The surface our binder covers is a mostly helical patch on reactive intermediate/imine deaminase, where exposed valine and leucine side chains sit among charged and polar ones.

Here is the target: MREIIYTPSAPNPIGPYSQAVKTNSFIYLSGQIPVDPQNGMLVEADIVLQTKQVFANIAAVLEAAGSSFSKVVKTTVFLTDMNNFTGMNELYASYFDQDDAPARSTIQVSALPLGSLVEIEVIAEI

And here is the starting design, an 86-residue minibinder: DNEDLSFEEALERFDELGQSEPLDELLDEVGEDRLEDIEGRLRNGFLYIVGTDPDDNRYVFILDAERNKVYLTKNGKLIKPVRANR

The predicted pose of the binder on its target:
Amino acid sequence: MREIIYTPSAPNPIGPYSQAVKTNSFIYLSGQIPVDPQNGMLVEADIVLQTKQVFANIAAVLEAAGSSFSKVVKTTVFLTDMNNFTGMNELYASYFDQDDAPARSTIQVSALPLGSLVEIEVIAEI
Amino acid sequence: DNEDLSFEEALERFDELGQSEPLDELLDEVGEDRLEDIEGRLRNGFLYIVGTDPDDNRYVFILDAERNKVYLTKNGKLIKPVRANR
Repeated sequence: MREIIYTPSAPNPIGPYSQAVKTNSFIYLSGQIPVDPQNGMLVEADIVLQTKQVFANIAAVLEAAGSSFSKVVKTTVFLTDMNNFTGMNELYASYFDQDDAPARSTIQVSALPLGSLVEIEVIAEI
Repeated sequence: DNEDLSFEEALERFDELGQSEPLDELLDEVGEDRLEDIEGRLRNGFLYIVGTDPDDNRYVFILDAERNKVYLTKNGKLIKPVRANR
């Protein structure tokens, strides 16, 4: 059985995808980009501001799914410029307990939607 | 809520949140007198100050109330705090 997760507190899907899908054991979040759900606009191109918005969006979807950052088991971080790793990681580190951090991949890609600097997708337990 | 703030209003907000001293240190490091069009912004609960220097570099001073610190970026890249190793 799968449950489709939706919240108005994260960016609305603009295509054939869900903000998250909840199964019997795991919650799979779509990759979150730094769109402000209040106005539907991309946050200005600043790695700290955009990462903060990405995590705000992840938090909203996790809450709607009945989960939390402490239950995240895997993250995948997409950057358009690996020189932004330090700025991204500075914020990222504050959301996870160092002793209980999820598995992580961080990769550089050619582009992200809307010209985002960062996108993060998350898998969490129920 | 989203709103634009004067520089003075933003300073008051940073001070109310206990961050006037860290902010002042970063403003001194950049050279506050060099910054033009300096103003504050509140976006989706994030409080920050923006300004540009005569060479058109954009500086942003971003409050992180949960971690009790202020980040400084230049042209969208983090420059403070500085990490000595990774």

The binder lays its strands across the target's Val48 and Leu49, and forms salt bridges to the target's Glu44, Asp81 and Glu90. All structures here are modelled, and every verdict on binding is computed from them, not measured. Each step mutates the working design, the best one so far.

## Step 1: Position 78

We begin on strand 6 with L78K, which is predicted to weaken binding greatly. The binder's Leu78 rests against the target's Val48, Thr86, Gly87 and Glu90. Lysine gains a salt bridge to Glu90 but loses Thr86, and the binder's Asn44 and Pro81 also give up contacts. Apparently the charge cannot replace leucine's fit, so leucine stays.

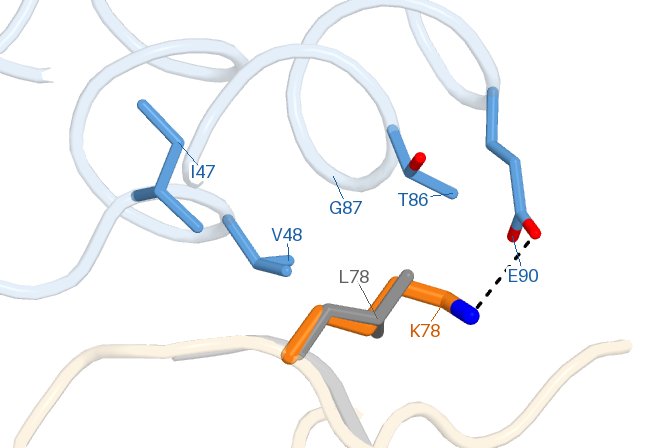
L78K near the target's Val48, Thr86, Gly87 and Glu90, with the old side chain gray, the new one orange and target residues blue. These views use one predicted model apiece and draw its polar contacts as dashes; the text counts only contacts that most of the models share.

## Step 2: Positions 44, 62, 64 and 73

Together, N44S, I62V, D64E and T73H make a far poorer predicted binder. In the working design, Asn44 hydrogen-bonds to the target's Gln38 and Gln53, and Thr73 to the target's Asp46. Disturbing those bonds may be costly, but the variant cannot be placed reliably on the target, and no single mutation can take the blame.

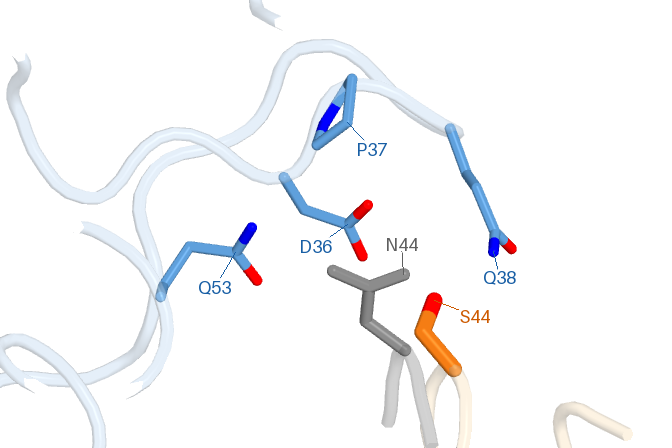
N44S, overlaid on the earlier design's pose, near the target's Asp36, Gln38 and Gln53.

## Step 3: Position 81

P81K, on strand 6, leaves predicted binding about the same. Lysine keeps proline's contact with the target's Glu90 and adds a salt bridge, while contacts elsewhere with the target's Gln38, Asn84 and Thr86 disappear. Gain and losses may cancel, and we keep proline.

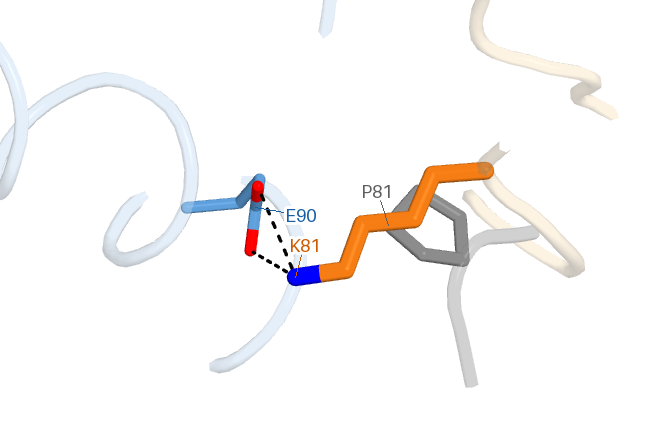
P81K beside the target's Glu90.

## Step 4: Positions 50, 67, 78 and 83

The combination of V50E, R67S, L78M and R83I is predicted to destabilize the complex severely. The binder's new Glu50 brings negative charge close to the target's Glu44. Replacing the arginines removes a hydrogen bond to the target's Ser94 and a salt bridge to its Glu90, and methionine misses the target's Val48. Any of these could contribute, and none is kept.

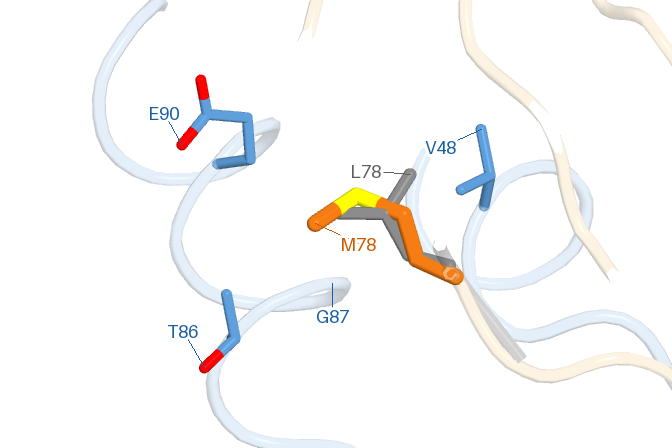
L78M with the target's Val48, Thr86, Gly87 and Glu90.

## Step 5: Positions 44, 62, 71 and 77

With N44F, I62M, Y71F and K77N, we get a much poorer predicted binder. The binder's Met62 and Phe71 keep their predecessors' packing partners. However, its Phe44 cannot make asparagine's hydrogen bonds, and its Asn77 loses the salt bridge to the target's Asp81. New packing on the target's Leu49 and Leu91 seems not to repay these polar losses, so we discard the set.

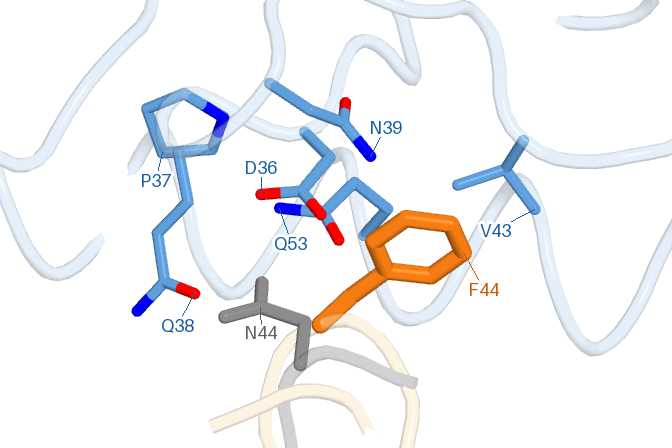
N44F among the target's Asp36, Gln38, Asn39 and Gln53.

## Step 6: Position 69

On strand 5, K69F is predicted to weaken binding. Lysine forms a salt bridge with the target's Glu90, whereas phenylalanine only grazes it. A nonpolar ring offers a carboxylate little, which probably explains the result. Lysine remains.

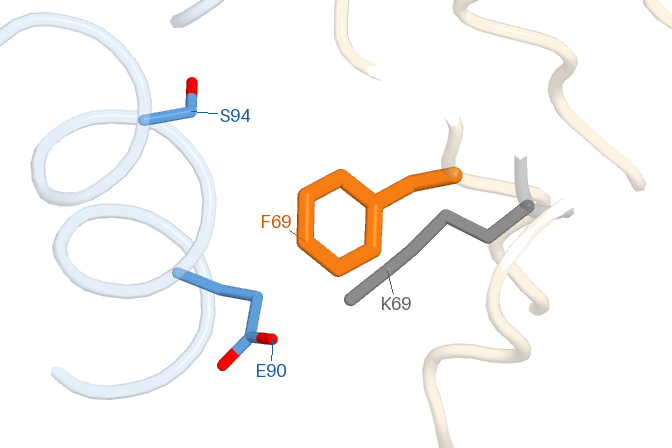
K69F near the target's Glu90 and Ser94.

## Step 7: Position 62

I62Y, on strand 4, is predicted to be roughly neutral. Tyrosine lies against the target's Val48, Leu49 and Lys52, just as isoleucine does, although the binder's Leu78 loses touch with Val48. There seems to be room for a ring but no reward for it, and we retain isoleucine.

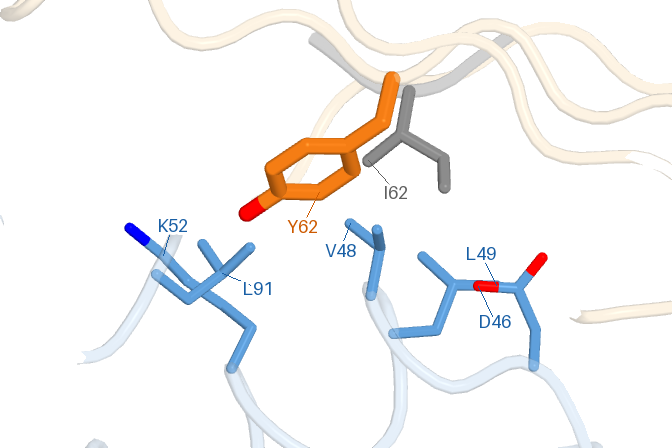
I62Y with the target's Val48, Leu49 and Lys52.

## Step 8: Position 60

V60I, also on strand 4, is predicted to stabilize the complex. Valine scarcely reaches the target, while isoleucine, one carbon larger, settles against the target's Asp46 and Leu49. That reach plausibly helps in this version of the binder, even though its Pro81 slips away from the target's Glu90. V60I joins the working design.

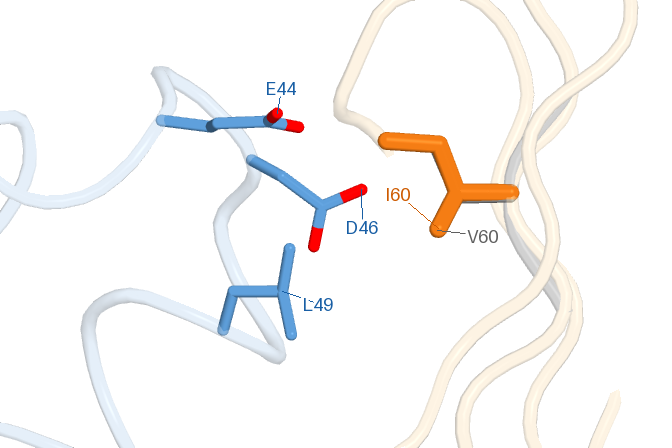
V60I beside the target's Glu44, Asp46 and Leu49.

## Step 9: Position 78

L78N gives a far poorer predicted binder. The variant has no dependable placement, so we cannot read its new contacts. Asparagine is close to leucine in size but polar, which suggests that the spot beside the target's Val48 and Gly87 needs a nonpolar partner. We keep leucine.

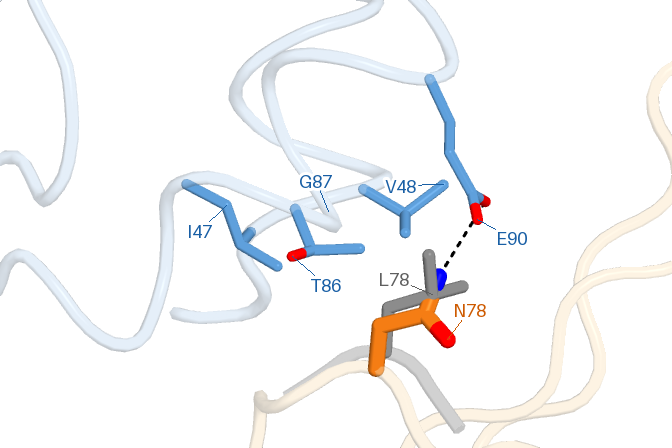
L78N near the target's Val48, Thr86, Gly87 and Glu90.

## Step 10: Position 78

Next comes L78I, which is predicted to destabilize the complex. Isoleucine still meets the target's Val48, Thr86 and Gly87, but no longer its Glu90. The two side chains differ only in where they branch, so shape appears to matter as well as hydrophobicity. Again leucine stays.

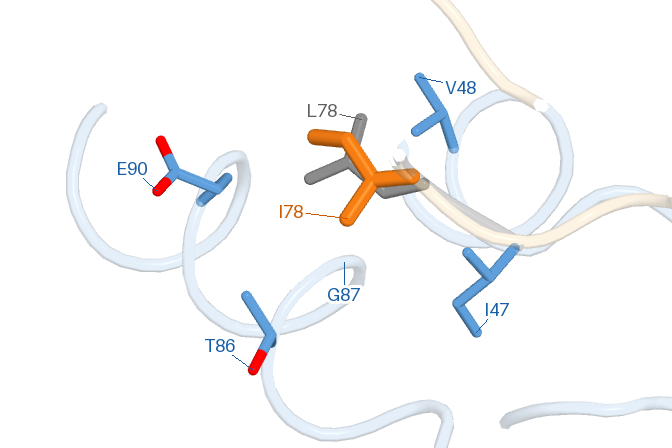
L78I with the target's Val48, Thr86, Gly87 and Glu90.

## Step 11: Position 81

P81V is predicted to strengthen binding. Proline by now only brushes the target's Glu90, and valine restores close contact, though the binder's Leu78 loses the target's Thr86. Valine's branched shape also suits a strand, which may be why it helps where lysine, in the starting design, does not. We carry P81V forward.

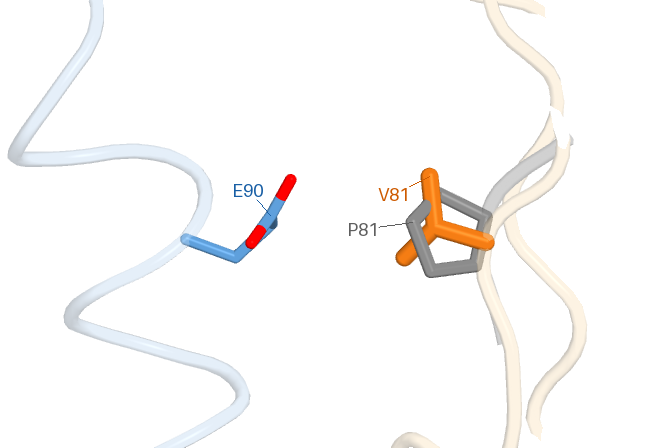
P81V beside the target's Glu90.

## Step 12: Positions 46, 60, 64 and 71

Taken together, F46Q, I60K, D64M and Y71L yield a poorer predicted binder. The binder's Lys60 gains salt bridges to the target's Glu44 and Asp46, and its Met64 reaches the target's Leu91, Ser94 and Tyr95. Meanwhile, replacing the aromatic rings costs their packing on the target's Gln53 and Leu91. The rings may be worth more than the additions, but this step cannot separate the effects. We drop all four.

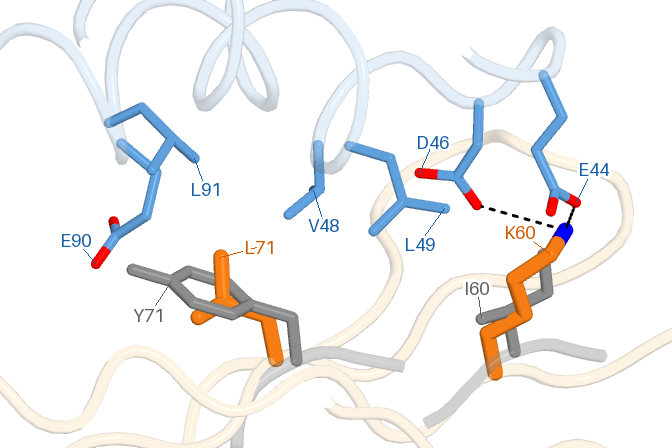
I60K and Y71L with the target's Glu44, Asp46, Val48, Leu49, Glu90 and Leu91.

## Step 13: Positions 19, 63, 67 and 77

Combining Q19L, L63A, R67P and K77R produces a better predicted binder. On strand 6, the binder's Arg77 preserves the salt bridge to the target's Asp81, and trades a hydrogen bond with the target's Asn84 for packing on neighbouring Asn83. The binder's Leu19, in helix 2, makes no lasting contact, its Ala63 hardly reaches the target, and its Pro67, in a loop, gives up a hydrogen bond to the target's Ser94. These contacts do not explain the gain, and all four mutations enter the working design as a group.

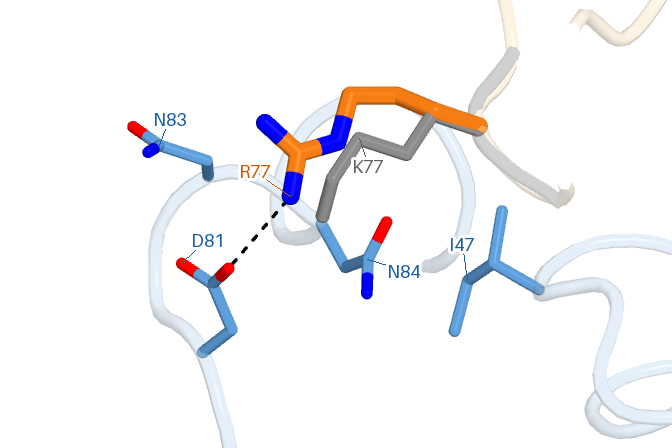
K77R near the target's Asp81, Asn83 and Asn84.

## Step 14: Position 60

The reversion I60V makes little difference to predicted binding. Valine loses the close fit against the target's Asp46 and Leu49, so the contacts do not account for the tie. Isoleucine's earlier advantage may depend on the rest of the binder, which has since changed. Isoleucine stays.

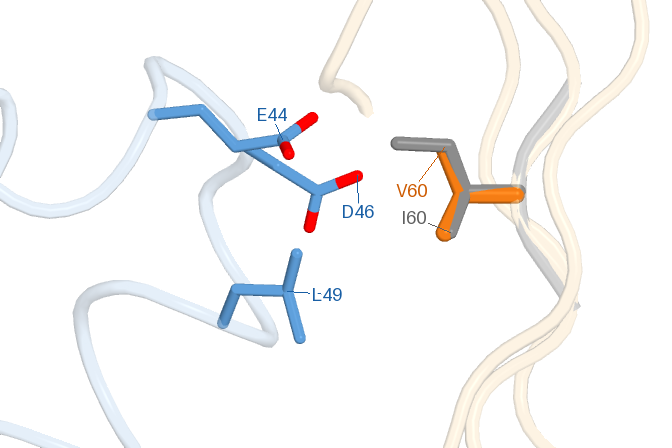
I60V beside the target's Glu44, Asp46 and Leu49.

## Step 15: Position 62

With I62V, the predicted stability of the complex is essentially unchanged. Valine covers the target's Val48, Leu49 and Lys52, as isoleucine and tyrosine do, so this position seems tolerant of size. We leave isoleucine in place.

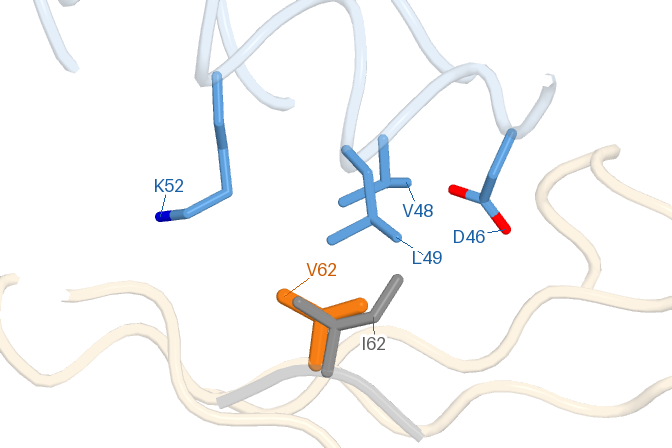
I62V with the target's Val48, Leu49 and Lys52.

## Step 16: Position 41

R41H, on strand 2, is predicted neither to strengthen nor to weaken binding appreciably. The binder's Arg41, salt-bridged to the target's Glu44 at the start, now only skims it, and histidine makes no persistent contact. There is probably little left to lose here, and arginine remains.

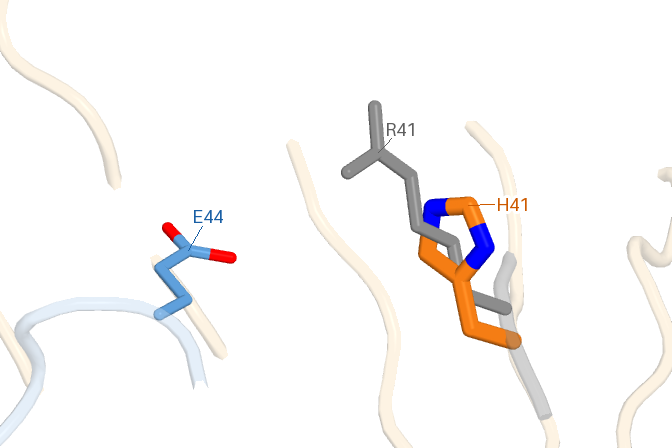
R41H near the target's Glu44.

## What this target wants

The best design overall is the one from step 13: DNEDLSFEEALERFDELGLSEPLDELLDEVGEDRLEDIEGRLRNGFLYIVGTDPDDNRYIFIADAEPNKVYLTKNGRLIKVVRANR

It carries Q19L, V60I, L63A, R67P, K77R and P81V. It is a far better predicted binder than the start, and its interface is modelled with confidence.

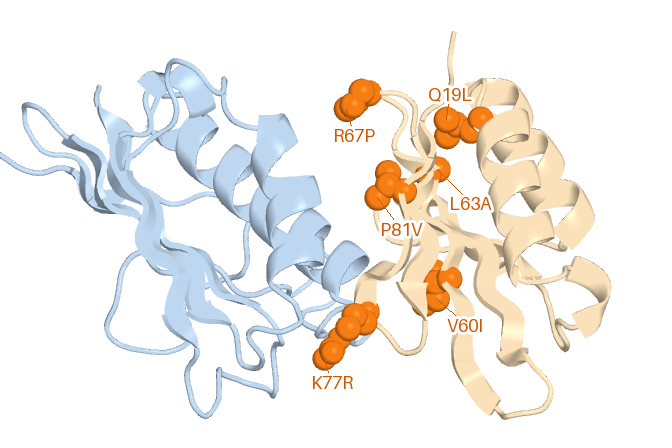
The whole final complex, with the target pale blue, the binder pale orange and side chains that differ from the start as orange spheres.

The predictions favor a sheet that covers the target's Val48, Leu49 and their neighbours with nonpolar and aromatic side chains: the binder's Phe46, Tyr48, Ile60, Ile62, Tyr71 and Leu78. Position 78 shows the clearest preference, with leucine beating lysine, asparagine and even isoleucine. Position 62 accepts valine or tyrosine, isoleucine at 60 helps in one setting and ties in another, and valine improves on proline at 81.

Around that centre, the predictions favor positive charges facing the target's acids. The binder's Arg58, Lys69 and Arg77 pair with the target's Glu44, Glu90 and Asp81 respectively, though only Lys69 is tested alone. The binder's Asn44 and Thr73 add hydrogen bonds to the target's Gln53 and Asp46, and its Gly76 bonds backbone to backbone with the target's Ile47.

The predictions argue against a polar residue at binder position 78 and against trading Lys69 for a nonpolar ring. Less certainly, since these mutations come in groups, they discourage placing an acid near the target's Glu44, removing the binder's rings at 46 and 71, or giving up its polar contacts at 44 and 77. An added salt bridge does not by itself promise a better predicted binder, especially where it costs existing packing.